# Designing a minibinder against Campylobacter CtsX

The target is CtsX, a membrane protein of the Campylobacter transformation system.

Target sequence: MKIIYFKLLLCLSFMQAIDIENSTYDTALFYEKFILQPNYENALNLAKYFYQNKAYEEAIYWAIEANDFDLEQKEAWLIFINAKLKQGKYEHALKAKNEYEKLLGIDLE

Starting binder sequence: EKTLDLLLKAMEQTNPDDDPEVKKIFDKIREYLKEYFKTSDEEEKREALEKIFKYFAKFIVIARKGKYKEFRKLFKLQ

Predicted structure:
């Protein structure tokens, strides 16, 4: 528990560094970009947008969809894990962390 | 408008009768299309457009669903 709490704090610091400015105008644009070019980056950007706006269910949805495009990239896994932590679903977050480590044979800690 | 034209053509060519999830999504898109064309308020048009694009993005996800269904089960861990 203490270690996962510490990693959460570090992730929040990095997420602030990659913030995109929130605007109602931007939401339709993010969806449109994904519609016109379905790929990892555009799905990830939807997930980042929703995570920034504390819409964690939608952030989780788009993190999963980004992983459908490229299962090995770290960023979508981190959004999923951090969104689950924000929802208080620590068991789901830990399981996702373990699944990613198993997938790549690395420790995200 | 170019994206909206593409969306309308895609819906015309897609038969949702065999997939209840797609039918629900198309029903939502049609609902917000009515709102989009009914209103002259730019903010309301923009909000309707956001919903239209949201549900069409979900349709695209469903079209890819068969290849990655196992991945979704893994992440939801129900």
């Amino acid at each position: 528990m203490k270690i996962i709490y510490f990693k959460l704090l570090l992730c929040l610091s990095f997420m602030q560094a990659i913030d995109i400015e929130n605007s109602t105008y931007d939401t339709a644009l993010f969806y449109e970009k994904f519609i016109l070019q379905p790929n990892y980056e555009n799905a990830l950007n939807l997930a980042k947008y929703f995570y920034q706006n504390k819409a964690y269910e939608e952030a989780i949805y788009w993190a999963i969809e980004a992983n459908d495009f490229d299962l090995e990239q770290k960023e979508a896994w981190l959004i999923f894990i951090n969104a689950k932590l924000k929802q208080g679903k620590y068991e789901h977050a830990l399981k996702a962390k373990n699944e990613y480590e198993k997938l790549l044979g690395i420790d995200l800690e | 408008e170019k994206t909206l034209d593409l969306l309308l053509k895609a819906m015309e060519q897609t038969n949702p009768d065999d997939d209840p999830e797609v039918k629900k999504i198309f029903d939502k898109i049609r609902e917000y299309l009515k709102e989009y064309f009914k209103t002259s308020d730019e903010e309301e048009k923009r909000e309707a457009l956001e919903k239209i694009f949201k549900y069409f993005a979900k349709f695209i996800v469903i079209a890819r669903k068969g290849k990655y269904k196992e991945f979704r089960k893994l992440f939801k861990l129900q």

All structures and outcomes described here are computed predictions, and none is an experimental measurement.

## Design 1

The binder receives lysine in place of Asp18, in a loop, and leucine in place of Glu50, on helix 3. The pair is predicted to be neutral, so the starting design remains the current lead.

Position 18 makes no lasting contact as either residue. Glu50 rests against the target's Thr27, whereas the hydrophobic leucine also reaches Thr24, Ala28 and Tyr31. Possibly offsetting this, the binder's Phe53 loses the target's Tyr31, and its Glu43 approaches the like-charged target Glu21.

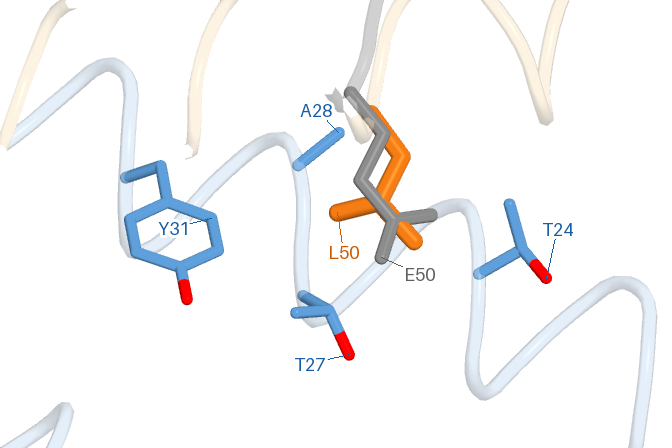
Leucine (orange) in place of the binder's Glu50 (gray), with target Thr24, Thr27, Ala28 and Tyr31 (blue). Here and below, any dashes link polar atoms that lie close in one sampled model; the text goes by what most predictions agree on, which may be fewer bonds.

## Design 2

With isoleucine in place of Leu8 on binder helix 1 and glycine in place of Ser40 in a loop, predicted affinity is essentially unchanged. Neither position engages the target before or after, and neither mutation is kept.

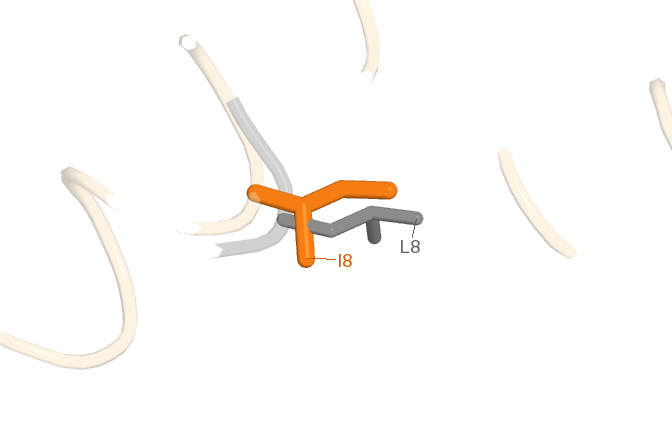
Isoleucine in place of binder Leu8, with the old binder overlaid on the new pose and no target residue near enough to draw.

## Design 3

Glutamine in place of the binder's Ala57, with asparagine in place of Lys76, is predicted to impair binding severely. The model finds no reliable docking arrangement. In the current lead, Lys76 is an uninvolved loop residue, while Ala57 on helix 3 nestles against the target's Tyr31, Ile35 and Trp62. A long polar side chain probably fits poorly there.

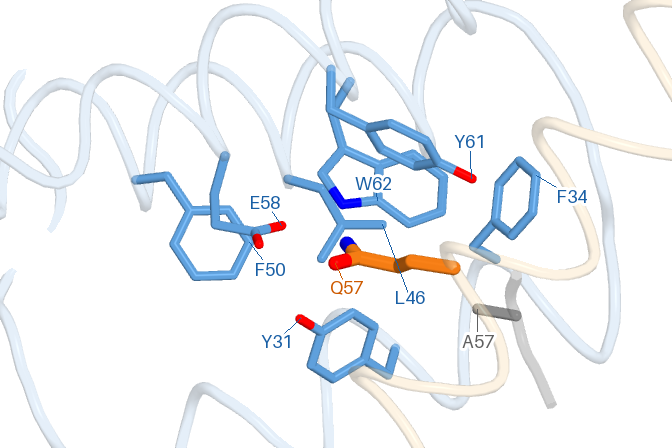
Glutamine in place of binder Ala57, overlaid on the earlier pose near target Tyr31, Phe34, Tyr61 and Trp62.

## Design 4

Asparagine in place of Glu1 and aspartate in place of Asn15, both in binder loops, are together predicted to improve binding. This design becomes the current lead.

Glu1 has no stable contact, Asn1 only grazes the target's Glu32, and position 15 stays uninvolved. Removing a negative charge near Glu32 may help, but the contacts explain little.

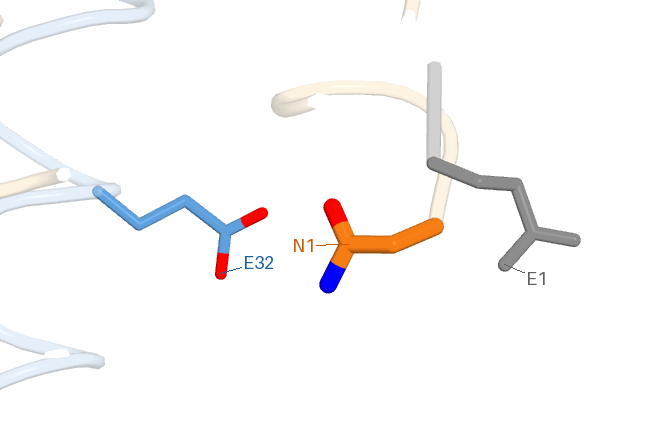
Asparagine in place of binder Glu1, beside target Glu32.

## Design 5

Predicted affinity decreases with valine in place of Phe56 on binder helix 3 and glutamate in place of Leu77 in a loop. Valine still meets the target's Ile35, but glutamate gives up leucine's contact with the target's Pro38, and the binder docks differently. Both mutations remove hydrophobic surface, so either could be responsible.

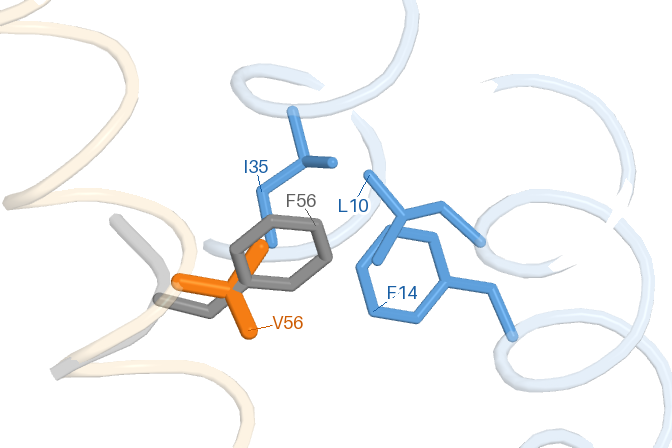
Valine in place of binder Phe56, with the old binder overlaid on the new pose, near target Leu10, Phe14 and Ile35.

## Design 6

The binder takes isoleucine in place of Leu7, on helix 1, and glycine in place of Ser40. The modelled interface improves, and both mutations enter the current lead.

Unlike leucine, Ile7 brushes the target's Ile35, while position 40 remains out of contact. Elsewhere, the binder's Ala57 loses Ile35 and its Arg64 gains a hydrogen bond to the backbone of target Asp68. Gly40 brings no benefit in design 2, which points tentatively to Ile7, perhaps acting through a small adjustment of the helices.

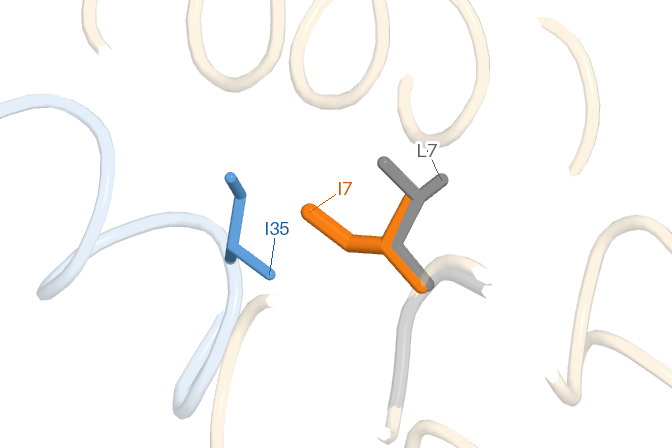
Isoleucine in place of binder Leu7, with the old binder overlaid on the new pose, beside target Ile35.

## Design 7

Aspartate in place of Glu50 and methionine in place of Arg64, both on binder helix 3, are predicted to be deleterious.

Where Glu50 lies against the target's Thr27 and Ala28, aspartate hydrogen-bonds to Thr27 and the Ala28 backbone. Methionine preserves arginine's contact with target Phe69 but cannot reproduce its salt bridge and backbone hydrogen bond to Asp68. The binder's Leu77 also leaves target Pro38. These losses apparently outweigh the new bonds.

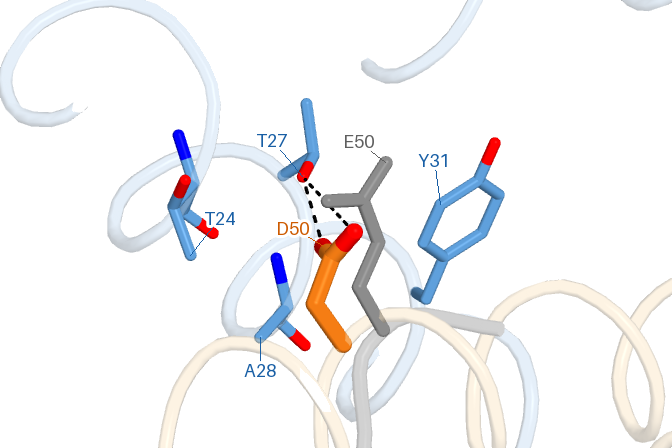
Aspartate in place of binder Glu50, with target Thr24, Thr27, Ala28 and Tyr31.

## Design 8

With isoleucine in place of Arg64 and threonine in place of Lys65 on binder helix 3, predicted affinity decreases sharply, and no dependable complex emerges. In the current lead, these residues form salt bridges with the target's Asp68 and Glu65, respectively. Losing both positive charges probably leaves that acidic patch without partners.

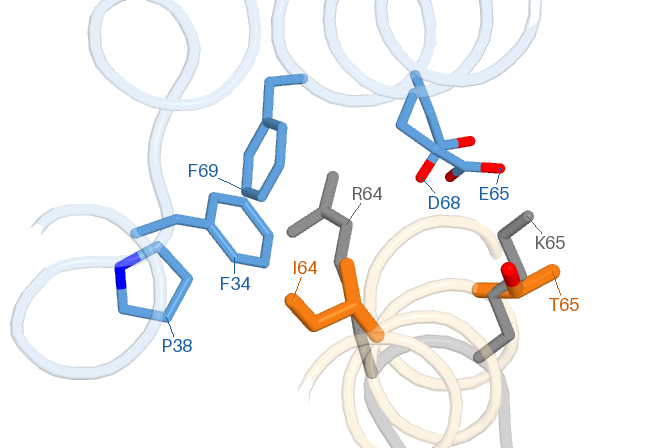
Isoleucine and threonine in place of binder Arg64 and Lys65, overlaid on the earlier pose near target Glu65, Asp68 and Phe69.

## Design 9

A binder with tryptophan in place of Arg46 and phenylalanine in place of Ile60, both on helix 3, is inferior by the score.

Tryptophan keeps arginine's contact with target Tyr25 and adds Ala28. Phenylalanine retains target Phe34 and Pro38 but loses Ile35. The binder shifts, and its Val61 parts from Phe34, suggesting that the added bulk disturbs the fit.

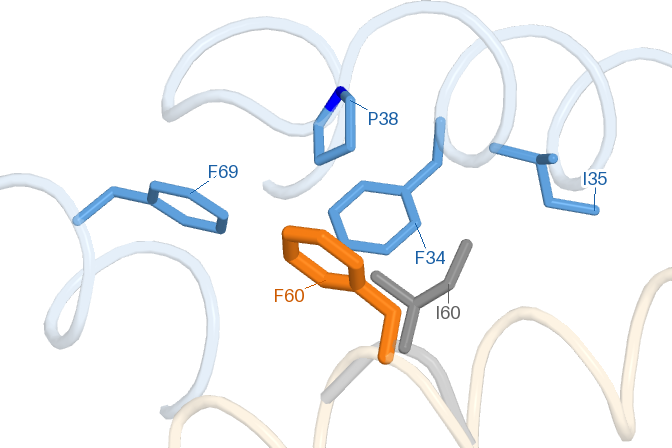
Phenylalanine in place of binder Ile60, with target Phe34, Ile35, Pro38 and Phe69.

## Design 10

The modelled interface deteriorates greatly with histidine in place of Val61 and asparagine in place of Lys65 on binder helix 3.

Histidine hydrogen-bonds to target Glu65 and reaches Asp68, but abandons valine's hydrophobic contacts with Phe34 and Trp62. Asparagine loses the salt bridge to Glu65. As the binder moves, its Lys58, Phe71 and Phe75 meet the target's Tyr61, Leu71 and Trp77, respectively, and its Leu77 leaves Pro38. The new contacts do not appear to compensate.

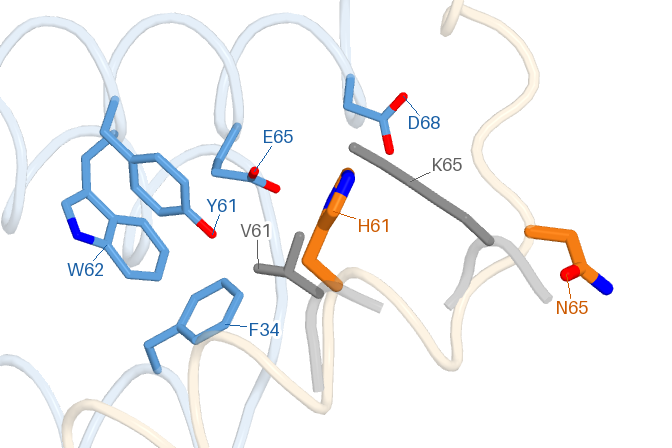
Histidine and asparagine in place of binder Val61 and Lys65, with target Phe34, Tyr61, Trp62, Glu65 and Asp68.

## Design 11

Asparagine in place of the binder's Asp15, with valine in place of Ile60, is predicted to be neutral, and the current lead stands.

Position 15 again makes no contact. Valine holds the target's Phe34 and Pro38 but not Ile35, which the binder's Ala57 picks up while releasing Phe34. A smaller branched side chain thus seems tolerable at position 60.

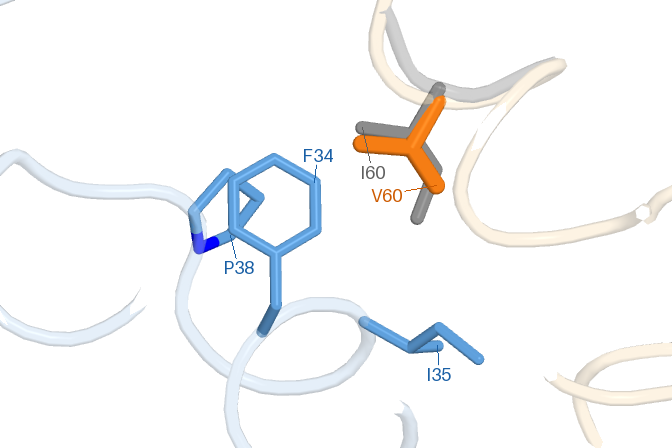
Valine in place of binder Ile60, with target Phe34, Ile35 and Pro38.

## Design 12

Lysine in place of Phe53 and methionine in place of Lys58, on binder helix 3, are predicted to impair binding.

Lys53 keeps the target's Ala28, Glu32 and Ile35 and forms a salt bridge with Glu32, but loses Tyr31. Position 58 only skims target Tyr61 either way. The binder shifts, its Tyr68 meeting target Asp68 while its Ala57 and Leu77 lose target Tyr31 and Pro38. A salt bridge may be a poor exchange for an aromatic ring here.

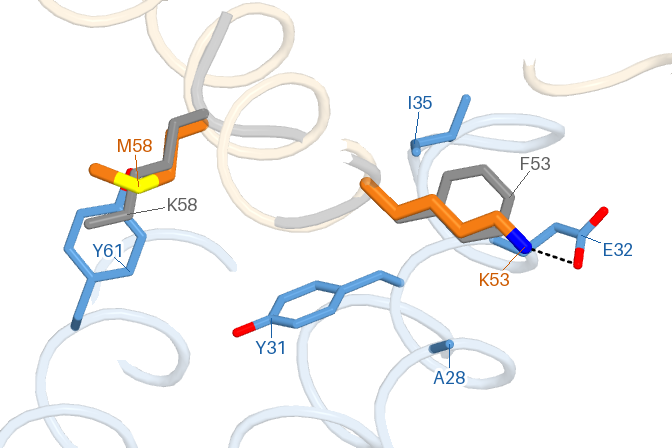
Lysine and methionine in place of binder Phe53 and Lys58, with target Ala28, Tyr31, Glu32, Ile35 and Tyr61.

## Design 13

With serine in place of the binder's Ala57 and arginine in place of Val61, predicted affinity decreases.

Serine stays against target Phe34 and Trp62 but loses Tyr31. Arginine forfeits valine's contacts with Phe34 and Trp62 and forms a salt bridge with target Glu65, while the binder's Lys65 loses its own. Hydrophobic contact is surrendered, apparently for no net gain in charge pairing.

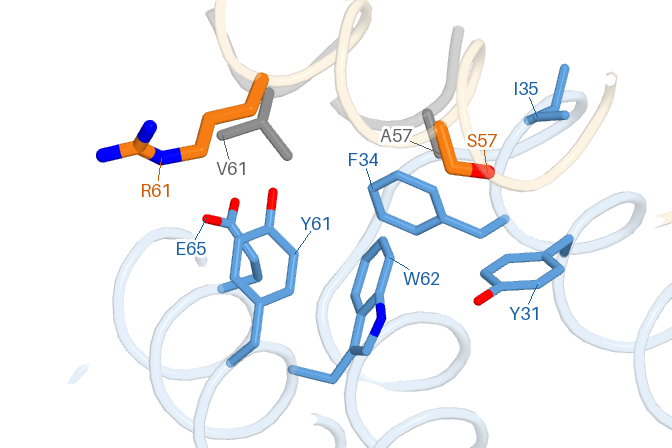
Serine and arginine in place of binder Ala57 and Val61, with target Tyr31, Phe34, Trp62 and Glu65.

## Design 14

Aspartate in place of the binder's Ala57, with glutamate in place of Lys65, is predicted to be strongly deleterious. The binder cannot be placed with confidence. In the current lead's arrangement, one carboxylate would sit among the target's Tyr31, Phe34 and Trp62 and the other would face its Glu65. Both charge burial and repulsion are plausible causes.

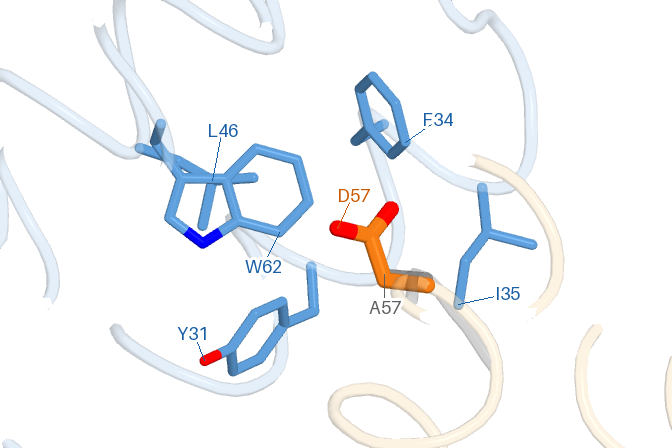
Aspartate in place of binder Ala57, overlaid on the earlier pose near target Tyr31, Phe34, Ile35 and Trp62.

## Design 15

A binder with glutamate in place of Ala57 and arginine in place of Lys65 is far inferior by the score, and its docking is uncertain. Arginine preserves the charge that pairs with target Glu65, so suspicion falls mainly on glutamate, which would crowd the aromatic site that alanine occupies.

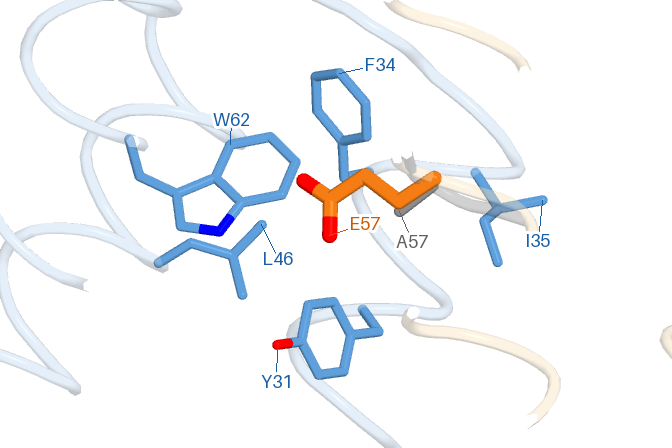
Glutamate in place of binder Ala57, overlaid on the earlier pose near target Tyr31, Phe34, Ile35 and Trp62.

## Design 16

Proline in place of Lys54 and isoleucine in place of Lys65, on binder helix 3, are predicted to impair binding severely. No trustworthy complex is obtained. Lys54 normally lies against target Tyr31, and proline, lacking a backbone amide hydrogen, may distort the helix there. Isoleucine, for its part, cannot form a salt bridge with target Glu65.

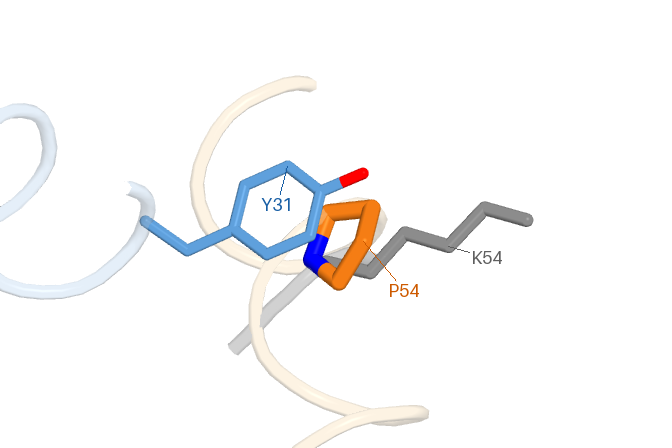
Proline in place of binder Lys54, overlaid on the earlier pose beside target Tyr31.

## Design 17

With glutamine in place of Arg46 and leucine in place of Glu50 on binder helix 3, predicted affinity increases. This design becomes the current lead.

Glutamine keeps target Tyr25 and adds Thr24. Leucine extends glutamate's contacts with Thr27 and Ala28 to Thr24 and Tyr31, covering a largely uncharged surface. As in design 1, the binder's Phe53 loses Tyr31 and its Glu43 nears target Glu21. Leucine is part of a neutral pair in that design, so the gain may depend on Gln46 or on the mutations adopted since.

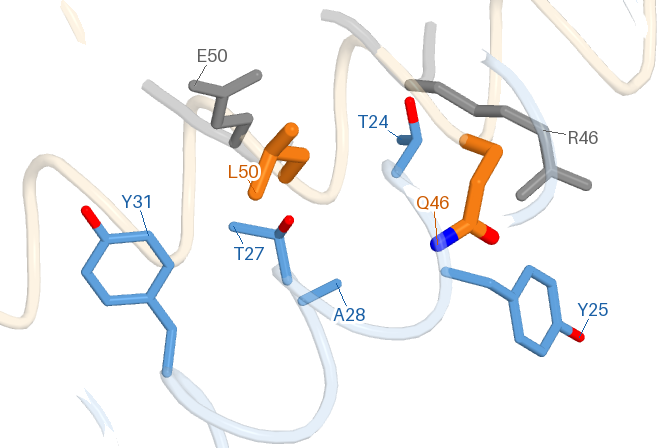
Glutamine and leucine in place of binder Arg46 and Glu50, with target Thr24, Tyr25, Thr27, Ala28 and Tyr31.

## Design 18

Tryptophan in place of Thr3 on binder helix 1, with asparagine in place of Arg64, is predicted to be highly deleterious. The model settles on no credible arrangement. Thr3 hydrogen-bonds to target Glu32, where tryptophan may be too bulky, and the short, neutral asparagine is unlikely to match arginine's hold on target Asp68 and Phe69.

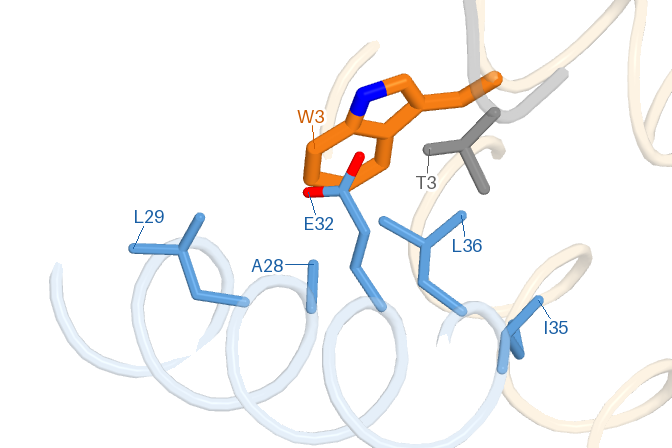
Tryptophan in place of binder Thr3, overlaid on the earlier pose near target Ala28, Leu29, Glu32, Ile35 and Leu36.

## The resulting binder

Design 17 is the best overall, far superior to the starting binder by the score and with a confidently modelled interface. It carries Asn1, Ile7, Asp15, Gly40, Gln46 and Leu50.

Final sequence: NKTLDLILKAMEQTDPDDDPEVKKIFDKIREYLKEYFKTGDEEEKQEALLKIFKYFAKFIVIARKGKYKEFRKLFKLQ

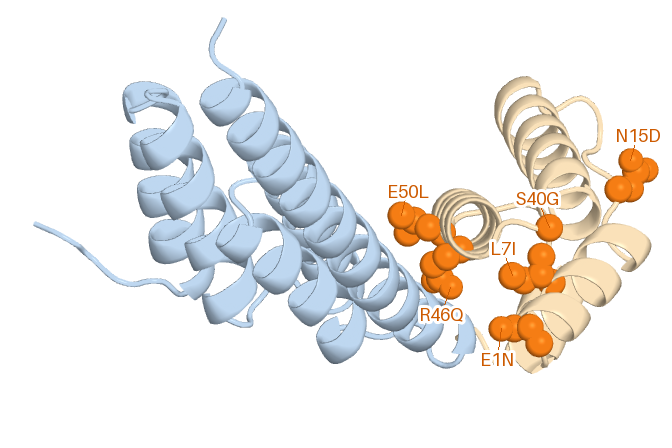
The final complex, with the target pale blue, the binder pale orange and the side chains that differ from the start as orange spheres.

## What the predictions favor

Binder helix 3 carries most of the interface. Because the mutations come in pairs, preferences at individual positions are inferences.

At the center, the predictions favor a small, nonpolar Ala57 against the target's Tyr31, Phe34 and Trp62. Around it, they favor hydrophobic binder residues: Phe53 and Phe56 on target Ile35, isoleucine or valine at position 60 on Phe34 and Pro38, Val61 on Phe34 and Trp62, and Leu77 on Pro38.

At one end of the helix, they favor the uncharged pair Gln46 and Leu50 over the target surface from Thr24 to Tyr31. At the other, they favor positive Arg64 and Lys65 opposite target Asp68 and Glu65. On helix 1, the binder's Thr3 supplies a hydrogen bond to target Glu32, and Ile7 lightly touches Ile35.

The predictions argue against larger or polar residues at binder position 57, aromatic bulk at 60, proline within helix 3 and loss of positive charge at 64 or 65. They also discourage trading central hydrophobic contacts for a new hydrogen bond or salt bridge.